# Fitting an antibody to a phosphagen kinase domain protein

A surface that mixes hydrocarbon with charge poses a double problem: a binder must cover the nonpolar groups without stranding the polar ones away from water. This site, on a phosphagen kinase C-terminal domain-containing protein from Legionellales, set leucines and aromatic rings among glutamates, aspartates and arginines. The binder was an antibody Fv with a heavy chain (HC) and a light chain (LC).

Target sequence: MESVVNQIIHYEKQLLAKKDSVAVLINLIDDEFIEYGSNGKIHDKNEAARWLSLEDYSEATGTEFEAKLLVEDVVLLTYLSEMKQNHFSESKFARRISIWRRKNNIWRMVFHQGISLEK

Starting design: VH: QVQLVQSGAEVKKPGSSVKVSCKASGGSFDDSIISWVRQAPGQGLEYLGEVLLLVGKINYNKKFKGRVTITADKSTSTAYMELSSLRSEDTAVYYCARLDIDHEDNTLNLDYWGQGTMVTVSS VL: DVVMTQSPLSLPVTLGQPASISCRSSQSEGFFDSPPSINWFQQRPGQSPRRLIYKVSNRDSGVPDRFSGSGSGTDFTLKISRVEAEDVGVYYCMQSTASQSTFGQGTKLEIK

Structure prediction before any mutation:
Amino acid sequence: MESVVNQIIHYEKQLLAKKDSVAVLINLIDDEFIEYGSNGKIHDKNEAARWLSLEDYSEATGTEFEAKLLVEDVVLLTYLSEMKQNHFSESKFARRISIWRRKNNIWRMVFHQGISLEK
Amino acid sequence: QVQLVQSGAEVKKPGSSVKVSCKASGGSFDDSIISWVRQAPGQGLEYLGEVLLLVGKINYNKKFKGRVTITADKSTSTAYMELSSLRSEDTAVYYCARLDIDHEDNTLNLDYWGQGTMVTVSS
Amino acid sequence: DVVMTQSPLSLPVTLGQPASISCRSSQSEGFFDSPPSINWFQQRPGQSPRRLIYKVSNRDSGVPDRFSGSGSGTDFTLKISRVEAEDVGVYYCMQSTASQSTFGQGTKLEIK
Repeated sequence: MESVVNQIIHYEKQLLAKKDSVAVLINLIDDEFIEYGSNGKIHDKNEAARWLSLEDYSEATGTEFEAKLLVEDVVLLTYLSEMKQNHFSESKFARRISIWRRKNNIWRMVFHQGISLEK
Repeated sequence: QVQLVQSGAEVKKPGSSVKVSCKASGGSFDDSIISWVRQAPGQGLEYLGEVLLLVGKINYNKKFKGRVTITADKSTSTAYMELSSLRSEDTAVYYCARLDIDHEDNTLNLDYWGQGTMVTVSS
Repeated sequence: DVVMTQSPLSLPVTLGQPASISCRSSQSEGFFDSPPSINWFQQRPGQSPRRLIYKVSNRDSGVPDRFSGSGSGTDFTLKISRVEAEDVGVYYCMQSTASQSTFGQGTKLEIK
């Protein structure tokens, strides 16, 4: 199925995996992008670009994706993420929310937030 | 291979400014982050700021806000750092560096630091 | 802002013995709640710094296998399994957050 929903889930997985070049991945981020970090700090597209250049998240994955087309050009995406810091670490889980927006026929992430699921 | 070549040593009076250049050769300049770091005699390394060339953004260490200006010229593959209102405690070696090596380029075995530029501030 | 704290600041070591340097981040989360990226640098007397370890545990090309990096969360370690005379110098950890990079104070390694 080639729905917008499946395309958005694919883009989110590209960002989680970080296997593509920085040039490819930064094009998935909206110029007005914000992320709410712990304690309410705000991160922008410049900080996303630094992260894409500096970190490797080959062990970060997502499951339980649910996507809703809120309006024609806006998708709300939720999912469960799993991240290991190394092969032998216990997994850390978070519930994540992203908002994707289409501008000039291109979908980009405009908002992201994660909520840790402590065990 | 990848090289960062800096401009020569400078001797400056208090209150003046200095502009240090950093020319990159080899590898891609347009996708890089060029960072500036200084080291006063006998002291540790201190981050000053960087230019993220892919997105055209500049970040500064907040300790130096208002005194450091970082720029870049893609046509000459050159980054610049200017420090204004110089004081004697600004006497240091100033380095440019690529501190963020792309994992696809991690097979390179050369240091990505410039040779350093000594800036001496004295009356 | 993020503070990197190294321990010890001075490290006298006997040739052929192991050495260990600790680095602790005061913590800042990156994009997608990622931990900071940690690099280790060596600066021999009179030289520019040289990267030894990137992204916590990856050894740079040409770096001897007696150097290793480890850690997670906010606590990181550089180990030298057998100190050689050429290892004399100052060692720095560096972390990067979303907006800037920060160095530790440095650890001066000397042969006693």

All structures and outcomes here were predicted, with no affinity measurements behind them. Residues are numbered sequentially along each chain, not by an antibody convention. Each step tested one mutation against the baseline, the best design up to that point.

## Step 1: LC F31→S

LC F31, in CDR-L1, rested against target F33, E35, A48 and W51. With serine there, the design ranked far lower and was discarded. The variant could not be placed reliably on the target, so its contacts were unknown. A small hydroxyl side chain probably could not replace the ring's broad nonpolar surface.

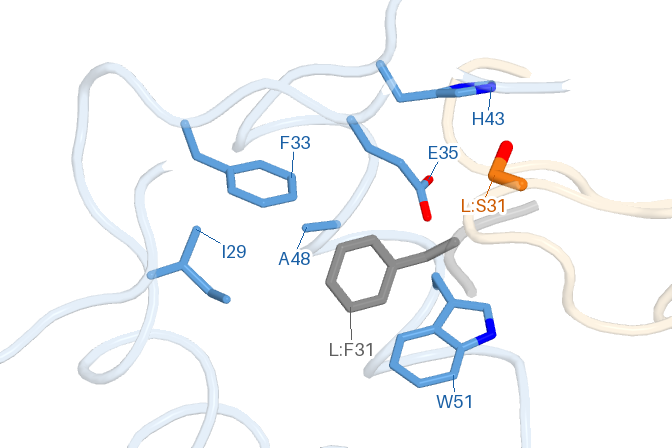
LC F31→S overlaid on the earlier pose, with the old side chain gray, the new one orange and target residues, including F33, E35, A48 and W51, blue. Only one of the repeated predictions is pictured each time, with dashes for its possible hydrogen bonds; a bond that most other predictions lack is treated as absent in the text.

## Step 2: LC S34→Y

In the same loop, LC S34 touched and hydrogen-bonded to target Y57. Tyrosine left the ranking about level and was not kept. It reached target W51, D56, A60 and M83 and bonded to the backbone of target L16, while LC P35 lost touch with target Y57. Gains and losses may have cancelled.

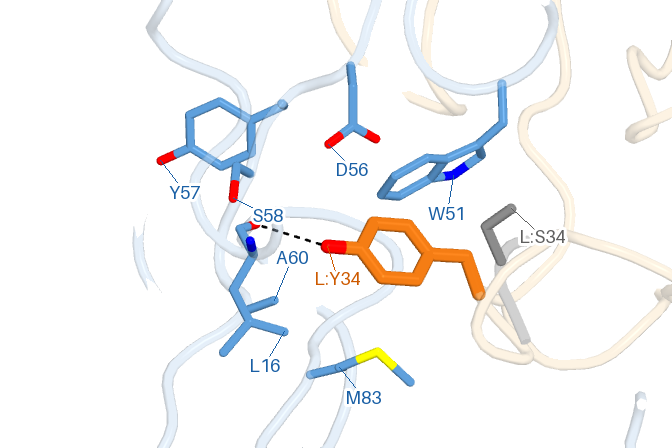
LC S34→Y among target L16, W51, D56, Y57 and M83.

## Step 3: LC K55→M

LC K55, in CDR-L2, lay against target E55. The methionine variant ranked higher and became the baseline. Methionine touched both target E55 and Y57, and HC I101 gained a backbone hydrogen bond to that glutamate. Lysine had formed no salt bridge, so an uncharged chain plausibly covered this surface at a smaller cost in lost hydration.

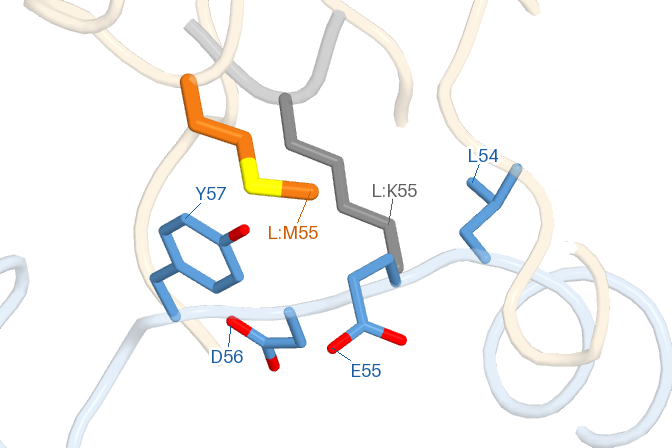
LC K55→M beside target L54, E55, D56 and Y57.

## Step 4: HC I101→T

HC I101, in CDR-H3, leaned on target E55 and bonded to it backbone to backbone. Threonine ranked far lower, so isoleucine stayed. The new residue still touched the glutamate, but the backbone bond disappeared, as did bonds from HC H103 to target D20 and S53. Isoleucine's nonpolar bulk may have held the loop in register.

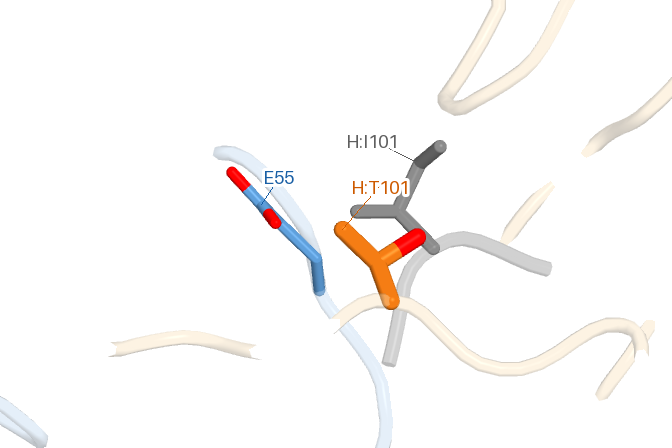
HC I101→T next to target E55.

## Step 5: LC F32→L

The CDR-L1 residue LC F32 contacted target L16, M109 and H112, and its backbone bonded to target E35 and R96. The leucine design ranked lower and was dropped. Of those partners, leucine retained only E35 and H112, although it added target W51. A flat ring probably filled this space better than a smaller, branched chain.

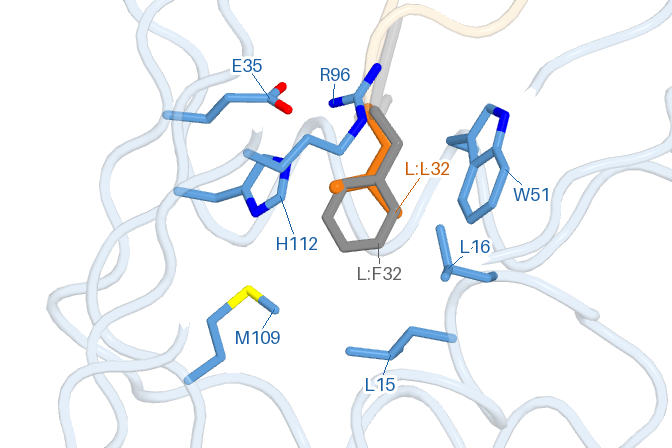
LC F32→L among target L16, E35, W51, R96, M109 and H112.

## Step 6: LC D33→G

Its neighbour LC D33 formed a salt bridge with target R96 and hydrogen bonds with target S38. Glycine ranked higher and was carried forward. It only grazed target E35, M83 and R96, but elsewhere LC E29 bonded to target S116, LC G71 bonded to target Q85, and LC F31 reached target E47. Glycine may have permitted a loop shape worth more than the aspartate's polar contacts.

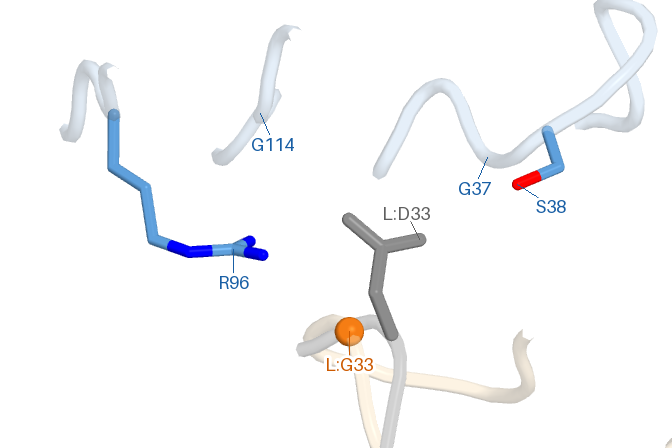
LC D33→G near target G37, S38, R96 and G114.

## Step 7: LC M55→K

LC M55 sat against target E55 and Y57. On restoring lysine, the design ranked far lower, and methionine was retained. Lysine shifted to target D56, HC I101 lost its hold on target E55, and HC D102 lay close to that glutamate's like charge. The damage apparently spread into CDR-H3.

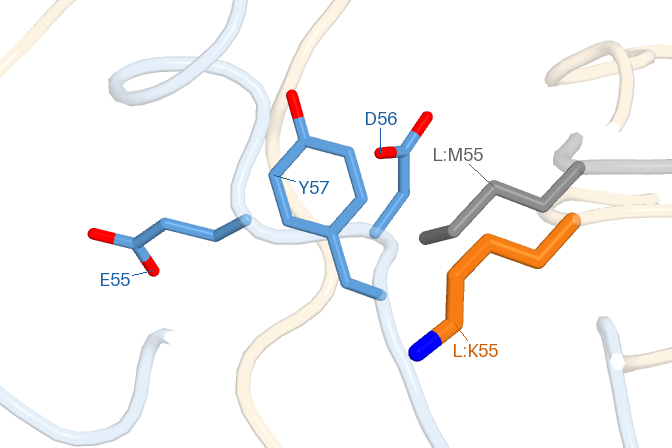
LC M55→K beside target E55, D56 and Y57.

## Step 8: LC F32→Y

LC F32 now nestled among target L15, L16, W51, M109 and H112, with its backbone bonded to target E35. Tyrosine ranked about the same, leaving the baseline unchanged. It preserved those contacts and added hydrogen bonds to target E12 and Y79, while HC H103 lost contact with target D20 and V22. The new bonds may merely have repaid those losses and the cost of dehydrating a hydroxyl.

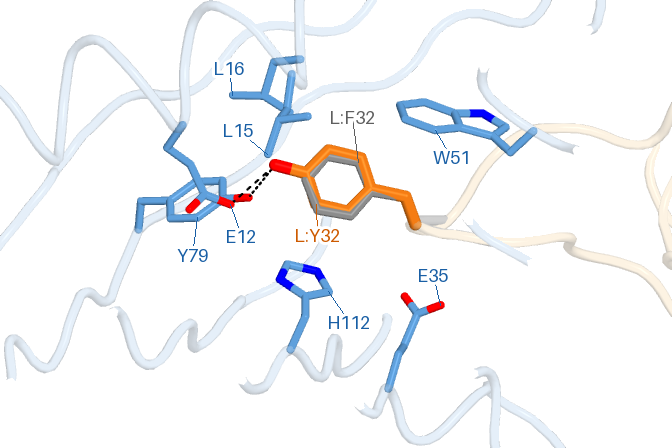
LC F32→Y among target E12, L15, L16, W51, Y79 and H112.

## Step 9: LC G33→A

LC G33 made only glancing contact with target E35, M83 and R96. Alanine ranked far lower and was rejected. Its own contacts were equally faint, but the bonds from LC E29 to target S116 and from LC G71 to target Q85 vanished. Since both alanine and aspartate trailed glycine, the loop probably favored a backbone geometry that even a methyl group hindered.

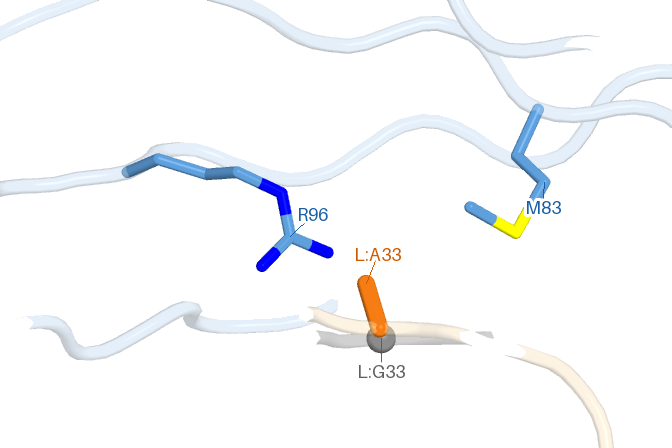
LC G33→A near target M83 and R96.

## Step 10: LC Y54→F

The framework residue LC Y54 pressed against target Y57. The ranking was essentially unchanged with phenylalanine, and tyrosine remained. The ring contact survived, suggesting that the hydroxyl mattered little. Elsewhere, HC D100 gained a salt bridge to target R50, while HC E104 no longer rested on target V22 and LC E29 lost its bond to target S116.

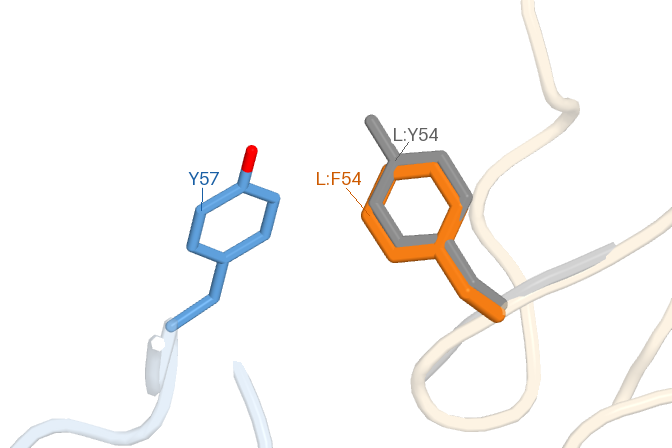
LC Y54→F next to target Y57.

## Step 11: HC K57→Q

HC K57, in CDR-H2, scarcely reached target N46. With glutamine, the design ranked higher and became the baseline. Glutamine settled against that asparagine and hydrogen-bonded to its backbone, with no contact changes elsewhere. A shorter, neutral amide likely suited this part of the helix better than a long, charged chain.

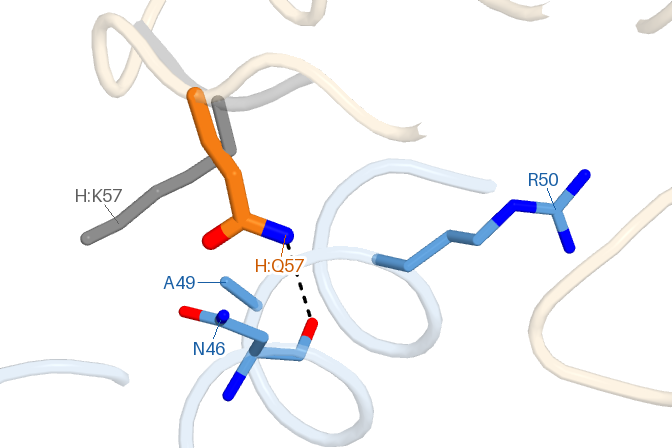
HC K57→Q beside target N46, A49 and R50.

## Step 12: LC S34→G

By now LC S34 only brushed target W51 and M83. The glycine variant ranked far lower and was set aside. Glycine brushed the same residues, but LC F32 lost target W51 while gaining a backbone bond to target R96, and LC S99 lost its bond to target R50. Because tyrosine had been tolerated earlier, having a side chain here may have served mainly to restrain the loop.

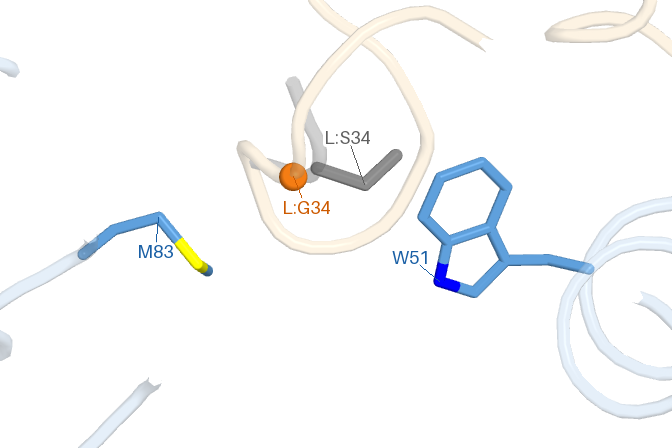
LC S34→G near target W51 and M83.

## Step 13: LC M55→K

In the baseline carrying HC Q57, LC M55 still touched target E55 and Y57. Lysine again ranked far lower and was not adopted. This time it contacted the tyrosine and bonded to the glutamate's backbone. As in step 7, however, HC I101 lost target E55 and HC H103 lost its bond to target D20, suggesting that methionine helped to seat CDR-H3.

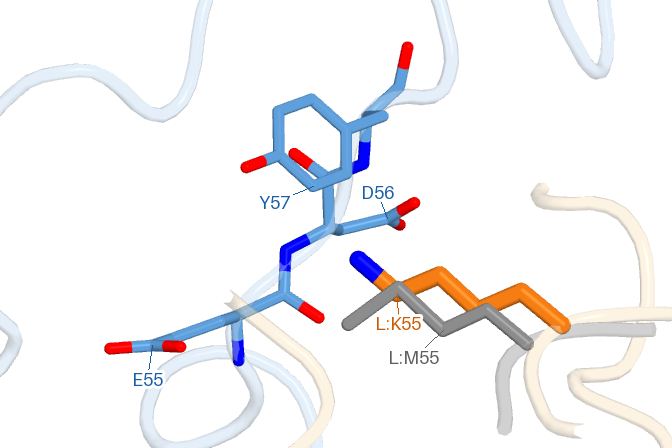
LC M55→K with target E55, D56 and Y57.

## Step 14: HC N59→D

HC N59, in CDR-H2, lay just within reach of target R50. Aspartate ranked about equally, so asparagine stayed. The contact remained marginal and no salt bridge formed; the added charge was probably too poorly placed to help.

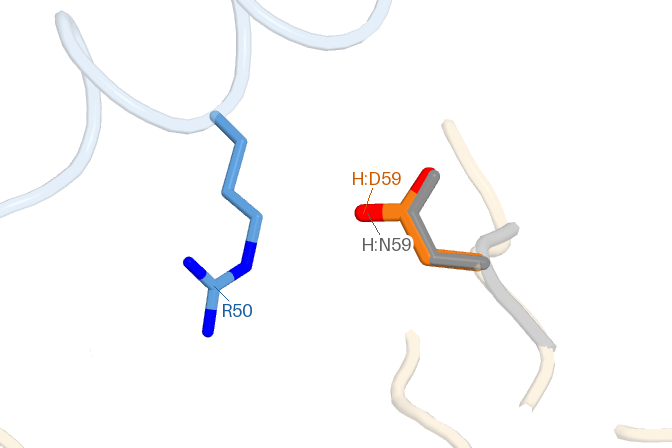
HC N59→D near target R50.

## The resulting design

The best design combined LC K55→M, LC D33→G and HC K57→Q. It ranked far higher than the start, and its interface was predicted with confidence.

Final design: VH: QVQLVQSGAEVKKPGSSVKVSCKASGGSFDDSIISWVRQAPGQGLEYLGEVLLLVGQINYNKKFKGRVTITADKSTSTAYMELSSLRSEDTAVYYCARLDIDHEDNTLNLDYWGQGTMVTVSS VL: DVVMTQSPLSLPVTLGQPASISCRSSQSEGFFGSPPSINWFQQRPGQSPRRLIYMVSNRDSGVPDRFSGSGSGTDFTLKISRVEAEDVGVYYCMQSTASQSTFGQGTKLEIK

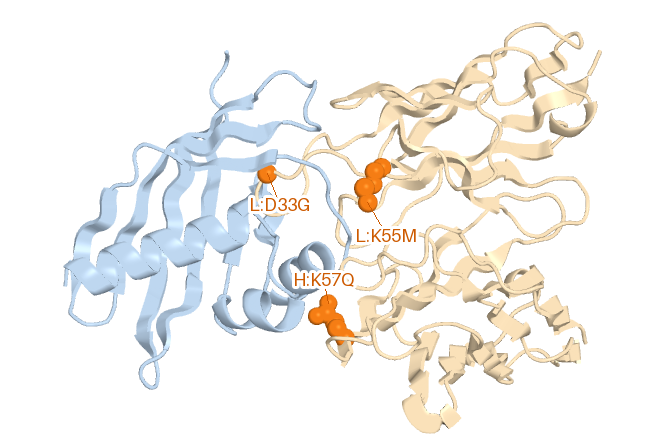
The final complex, with the target pale blue, the binder pale orange and the side chains that differ from the start as orange spheres.

## What this target wants from a binder

The predictions favored aromatic rings at LC 31 and LC 32, against the surface around target W51: phenylalanine at the first, and phenylalanine or tyrosine at the second. Beside them, they favored glycine at LC 33 but a side chain at LC 34, probably to control loop shape.

Around target E55, the preferred residues were nonpolar methionine at LC 55 and isoleucine at HC 101, accompanied by backbone hydrogen bonds from CDR-H3. Neutral glutamine at HC 57 suited target N46. Target R50 was held by a salt bridge from HC E50 and hydrogen bonds from CDR-L3, although no mutation tested those partners.

The choices to avoid were smaller, nonaromatic residues at LC 31 or LC 32, a side chain at LC 33, glycine at LC 34, lysine at LC 55 and threonine at HC 101. Placing an opposite charge near a charged target residue was not enough to improve predicted binding.